The starting design is a helical minibinder of 76 residues, modelled against the regulatory protein RecX from Gammaproteobacteria.

Target sequence: MSSPSIHASPPADSDADDSAERYQRAYASALRLLARREHSVLELRHKLTARSVDAALIERVLVELLDSNLLSDARFTEVYVRGRFERGYGPARIRAELRERGIGDELVQPALEALADDWIASAVRQHSKRFGGGCPDDYRERARQMRFLQQRGFSGEQIRAVLATAGDR

Starting design: EDEDEDEEELEEIIRRFPLLIAAIKLYRRNPTEETRKLLFEIYRRFLRETPPSNNLYPIALRLMMEVIEEIEEEEQ

Predicted structure:
Amino acid sequence: MSSPSIHASPPADSDADDSAERYQRAYASALRLLARREHSVLELRHKLTARSVDAALIERVLVELLDSNLLSDARFTEVYVRGRFERGYGPARIRAELRERGIGDELVQPALEALADDWIASAVRQHSKRFGGGCPDDYRERARQMRFLQQRGFSGEQIRAVLATAGDR
Amino acid sequence: EDEDEDEEELEEIIRRFPLLIAAIKLYRRNPTEETRKLLFEIYRRFLRETPPSNNLYPIALRLMMEVIEEIEEEEQ
Repeated sequence: MSSPSIHASPPADSDADDSAERYQRAYASALRLLARREHSVLELRHKLTARSVDAALIERVLVELLDSNLLSDARFTEVYVRGRFERGYGPARIRAELRERGIGDELVQPALEALADDWIASAVRQHSKRFGGGCPDDYRERARQMRFLQQRGFSGEQIRAVLATAGDR
Repeated sequence: EDEDEDEEELEEIIRRFPLLIAAIKLYRRNPTEETRKLLFEIYRRFLRETPPSNNLYPIALRLMMEVIEEIEEEEQ
């Protein structure tokens, strides 16, 4: 019985081998990105597109990552909100940033509400850091302090609460 | 308190371990220099970011010892 070491490779169809290899490389690229931090689905799609990965392969990779829970918009949202909150950003700005990353209100709203008791304290910390706790002494300074907090993404109610505290002399 | 910090740390480790498992599976399915380098990059990050007292740490070490032995056998 002579059985040469026959290469049980499929008949000379290199297209199938190339397709499997391209998928494996796309998947590896996605894992490398996820190893650095969480991503939203939209973010990862954009980054793989920028790396010239074929659109059909991108969608296959995304489906596999979602199915294996290696990719999760819910988890991304929670991590993103906490990180931006710790850096002193307010809820309106965080919401806009998450919308740009493809996160809908069904995930954003609960994540922001989980910090409902913390937004005013955070805004107070940012105000103190920037203005030293100074009370605005005229309408122009008040407008300036309000603009800073608004650019950080705090709501009008939160800003008014901060400025009311600055009025304690 | 320490309990809040421990919970956040545990959630990060849970993310890192599935990534390590996925990288191991990718290497075994397609053992190239590229997939090996990615695997060790993910493994190194897991070790750096996971306290040795975590119950997943010894599991990751055992899994990687098996993979390292597979690599060494292929090189011989």

The structures described here, like every effect on binding, are predicted rather than measured.

The binder lays its first two helices against a largely helical face of RecX. From helix 1, Leu19 touches target Leu34 and Leu70, Ala22 meets target Leu31, Leu26 covers target Tyr27 and Ala28, and Arg29 reaches target Gln24. From helix 2, Leu38 rests against target Ala28, Leu31 and Arg32, while Ile42 and Arg45 flank target Ala35. Binder Glu8 and Arg15 form salt bridges with target Arg82 and Glu38, respectively. This design is the first reference, and each new design is made from and compared with the reference of the moment.

## Design 1: L19M/L38H

With L19M/L38H, predicted binding is much weaker. Both binder leucines lie against largely nonpolar target surface, and without them the complex cannot be modelled reliably. Methionine is more flexible than leucine and histidine more polar, so either could be responsible.

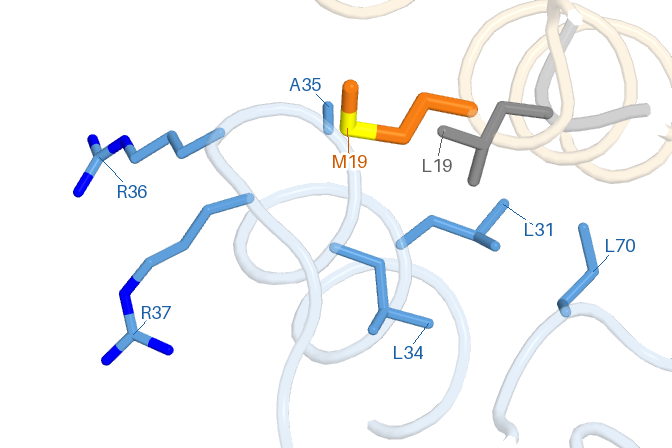
L19M near target Leu34 and Leu70, with the variant laid onto the earlier pose and the old side chain gray, the new orange and target residues blue. Dashes in these pictures mark polar contacts in a single prediction; the text follows the consensus of the predictions, so the two can differ.

## Design 2: R29A

R29A is strongly disfavored by the calculation. Binder Arg29 lies against target Gln24 at the end of helix 1, and the alanine variant has no dependable placement. Alanine may be too short to cover this spot, although that contact hardly explains so large an effect.

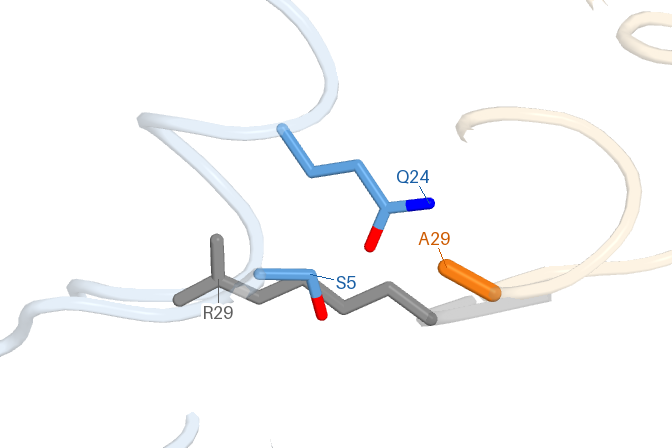
R29A with target Ser5 and Gln24.

## Design 3: E41Q

Computed binding goes down with E41Q. In helix 2, binder Glu41 only grazes target Arg32, whereas glutamine settles against target Ala35. Binder Arg15 loses its salt bridge to target Glu38 and its hydrogen bond to the backbone of target Leu34, both passing to binder Arg45. Removing a negative charge near an arginine-rich surface may contribute to the decline.

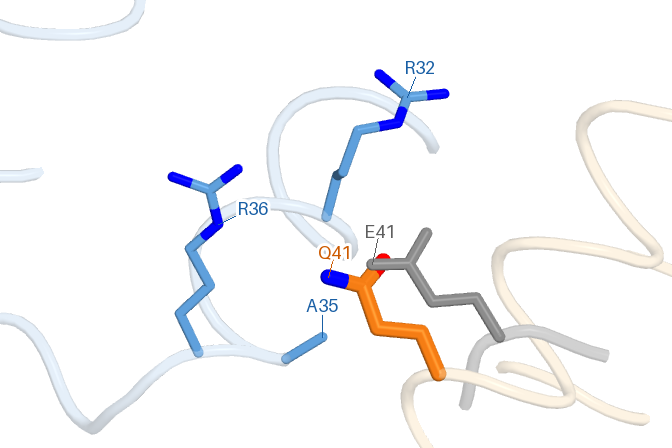
E41Q with target Arg32, Ala35 and Arg36.

## Design 4: R15W

Predicted affinity rises with R15W, which becomes the reference. Binder Arg15 lies along the target loop residues Arg37 and Glu38. Tryptophan gives up the salt bridge and the backbone hydrogen bond, but hydrogen-bonds to Glu38 and extends to target Arg75, while binder Leu19 gains contact with target Ala35. A broad, uncharged ring plausibly suits a site bordered by arginines better than another positive charge does.

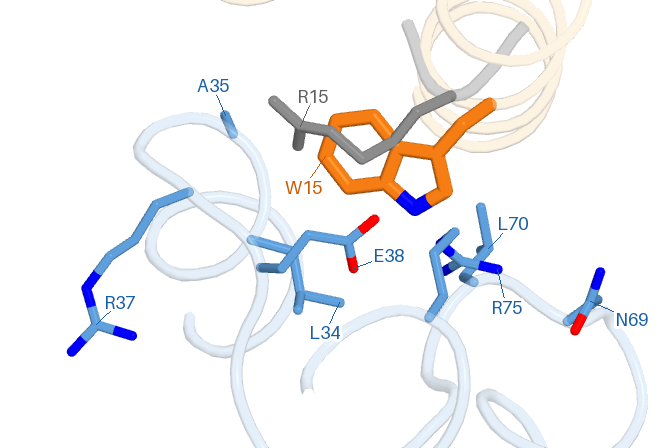
R15W among target residues including Arg37, Glu38 and Arg75.

## Design 5: I21V

I21V is expected to hurt binding and is not kept. Neither side chain at this helix 1 position touches RecX consistently. Binder Glu34 gains a salt bridge to target Arg32, but binder Leu19 loses target Ala35. The effect seems indirect, perhaps arising from looser packing within the binder.

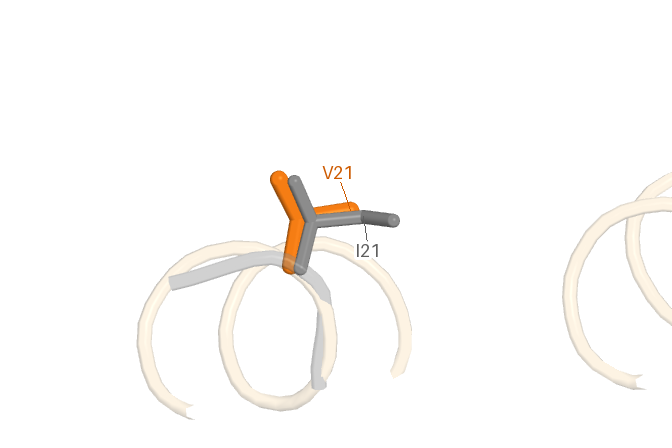
I21V, with no target residue close enough to be drawn.

## Design 6: R45K

R45K leaves predicted binding essentially unchanged, and the reference stands. In helix 2, binder Arg45 hydrogen-bonds to the backbone of target Ala35 but also presses against the like-charged target Arg36. Lysine only brushes these residues, so the lost bond may be offset by reduced repulsion.

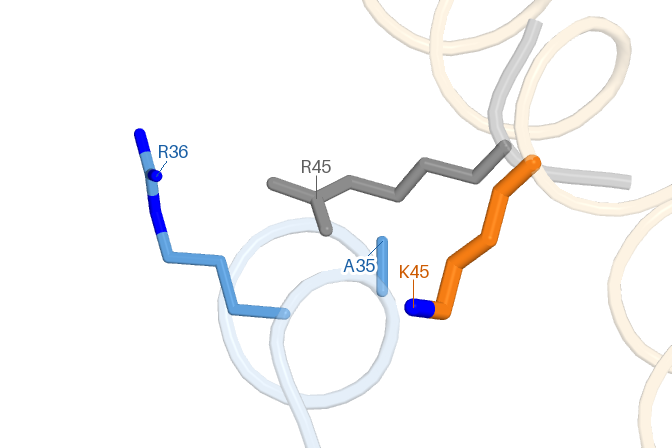
R45K with target Ala35 and Arg36.

## Design 7: A22V

Predicted affinity falls sharply with A22V. Binder Ala22 faces target Leu31 in the middle of the interface, and valine yields no trustworthy complex. There is probably room for little more than a methyl group here, and a branched side chain would push the helices apart.

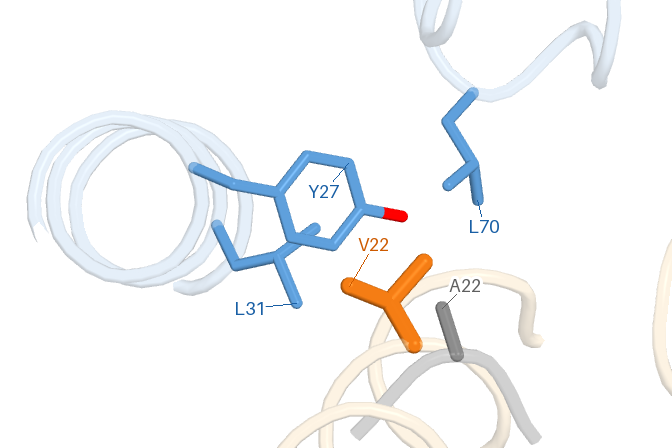
A22V near target Tyr27, Leu31 and Leu70, with the variant laid onto the earlier pose.

## Design 8: L19K

L19K makes predicted binding far weaker. Binder Leu19 nestles among target Leu34, Ala35 and Leu70, whereas the lysine variant cannot be placed with confidence. Burying a charge in this hydrophobic patch is likely to be costly, particularly with target Arg37 nearby.

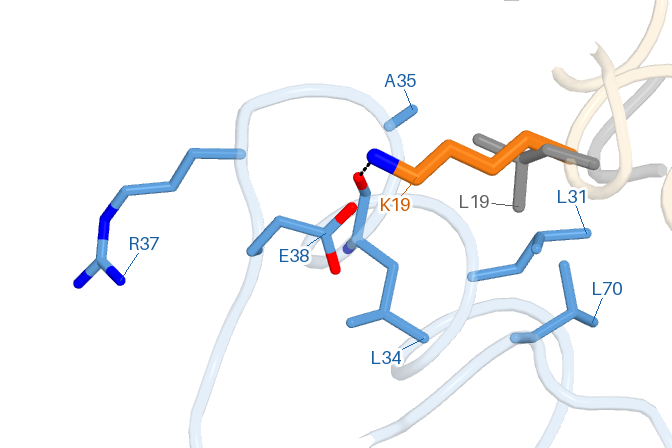
L19K among target residues including Leu34, Ala35 and Leu70.

## Design 9: N30L/R45K

N30L/R45K is favored by the calculation, and both substitutions enter the reference. In the loop after helix 1, binder Asn30 touches only target Gln24, while leucine also spans target Glu21 and Arg25, presumably along their aliphatic portions. Binder Leu26 and Arg29 gain contact with Gln24 too, although binder Leu19 loses target Ala35. Binder Lys45 just skims Ala35. Because R45K alone is neutral on the same reference, the leucine is the likely source of the gain.

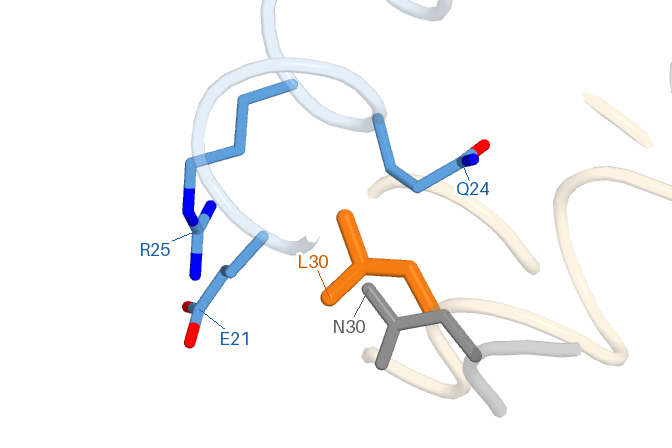
N30L with target Glu21, Gln24 and Arg25.

## Design 10: A23I

With A23I, computed binding goes down, so alanine stays. Binder Ala23 in helix 1 lies just within reach of target Leu31. Isoleucine makes fuller contact, but the binder shifts on the target, suggesting that the extra bulk disturbs an already close fit.

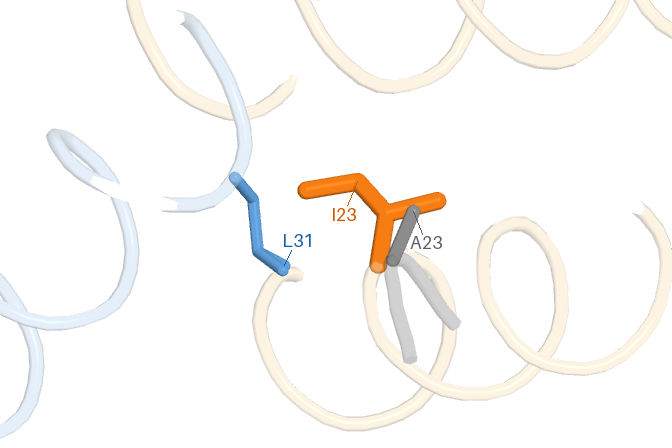
A23I beside target Leu31.

## Design 11: P18M

Predicted binding is stronger with P18M, and this design is the new reference. Binder Pro18 scarcely reaches target Leu70, while methionine lies against Asn69 in the same target loop. The binder moves somewhat: its Trp15 exchanges target Asn69 for Leu34, its Glu8 forms a salt bridge with target Arg82, and its Glu11 approaches the like-charged target Glu78. Methionine may help both through its reach and by restoring a backbone hydrogen bond donor to helix 1.

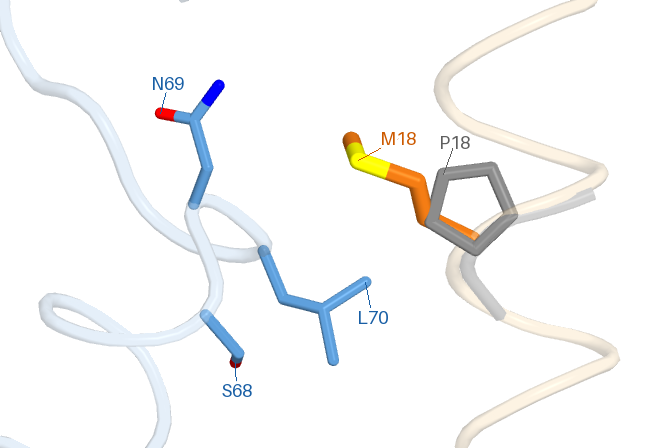
P18M with target Ser68, Asn69 and Leu70.

## Design 12: R36K

R36K has no appreciable effect on computed binding and is not adopted. Binder position 36, in helix 2, makes no lasting contact with RecX as either residue, and the charge is preserved.

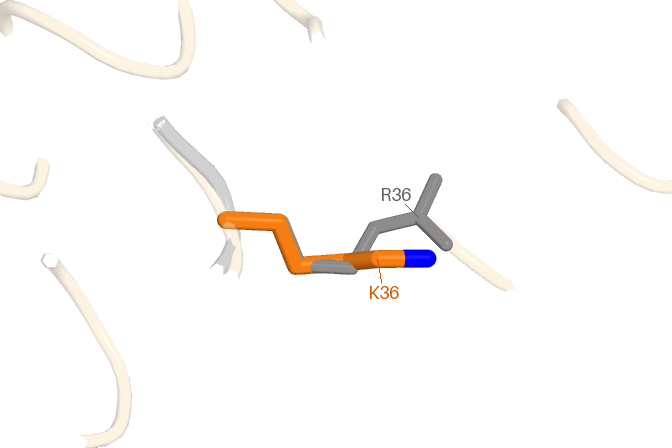
R36K, with no target residue near enough to appear.

## Design 13: R29K

Predicted affinity holds steady with R29K, leaving the reference as it is. Binder Lys29 lies against target Gln24 just as arginine does. Taken with the earlier alanine result, this suggests that length or positive charge matters more than the guanidinium group itself.

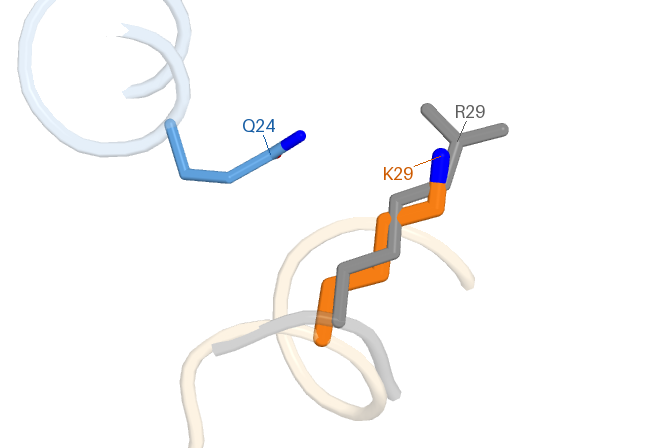
R29K beside target Gln24.

## Design 14: L61E

The calculation disfavors L61E, which is set aside. Binder position 61 belongs to helix 3 and has no persistent target contact in either form. Binder Trp15 nevertheless loses contact with target Arg37, and binder Glu11 moves away from target Glu78. These changes do not clearly explain the result, but a charge replacing leucine may unsettle the binder's fold.

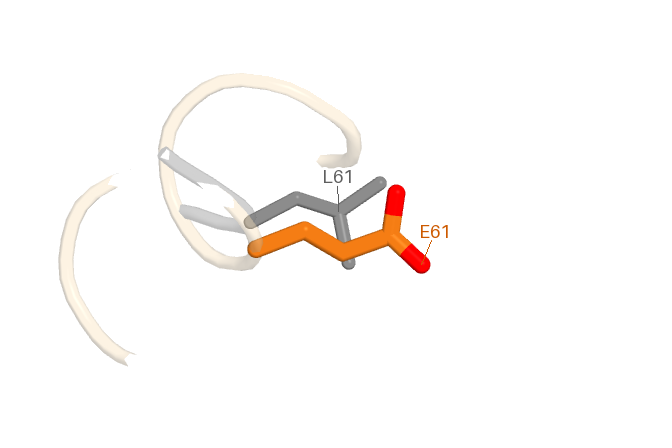
L61E, with no target residue within drawing range.

## Design 15: E34Y

Predicted binding weakens with E34Y, and glutamate is retained. Binder Glu34 in helix 2 forms a salt bridge with target Arg25. Tyrosine finds no stable partner, and the binder adopts a different pose, which suggests that the charge pair helps hold it in register.

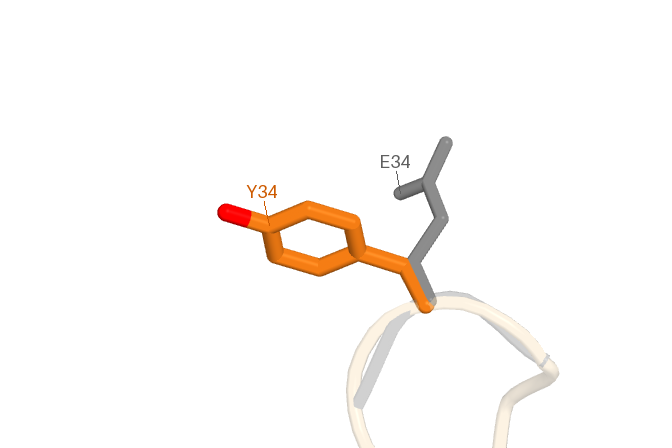
E34Y, with the old binder laid onto the new pose and no target residue close enough to be drawn.

## Design 16: L38I

Computed binding is about level with L38I, so leucine remains. Binder Leu38 rests against target Leu31 and Arg32, and isoleucine keeps these contacts while adding target Ala28. The site appears to accept either shape of aliphatic side chain.

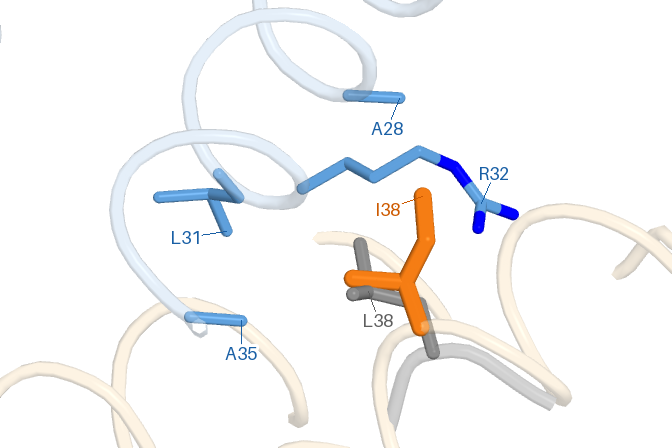
L38I with target Ala28, Leu31, Arg32 and Ala35.

## The final design

The best design overall is design 11, which carries R15W/P18M/N30L/R45K. Its predicted binding is much stronger than that of the start, and its interface is modelled with confidence. In this model, binder Glu12 joins Glu8 in pairing with target Arg82, and binder Lys45 hydrogen-bonds to the backbone of target Ala35 and Arg36.

Final design: EDEDEDEEELEEIIWRFMLLIAAIKLYRRLPTEETRKLLFEIYRKFLRETPPSNNLYPIALRLMMEVIEEIEEEEQ

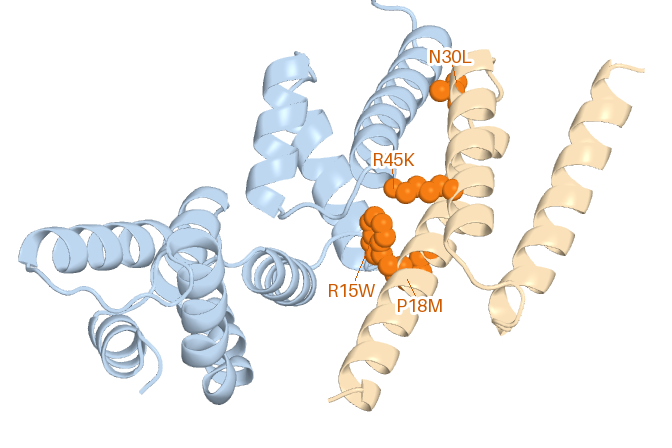
The whole final complex, with the target pale blue, the binder pale orange and side chains that differ from the start as orange spheres.

## What RecX asks of a binder

The predictions favor a close-fitting nonpolar center, with binder Leu19, Ala22, Leu26, Ile42 and either leucine or isoleucine at 38 covering the target patch around Leu31, Leu34, Ala35 and Leu70. At the edges they favor larger uncharged binder side chains: tryptophan at 15 near target Glu38 and Arg75, methionine at 18 against target Asn69, and probably leucine at 30 across target Glu21, Gln24 and Arg25. Arginine and lysine serve about equally at binder positions 29 and 45. Glutamate is preferred at binder positions 34 and 41, along the target's arginine-rich helix.

The changes to avoid, by the same predictions, are a positive charge at binder position 19, added bulk at 22 or 23, and truncation at 29. Binder Ile21 and Leu61 are also best preserved, since they appear to support the interface without touching the target.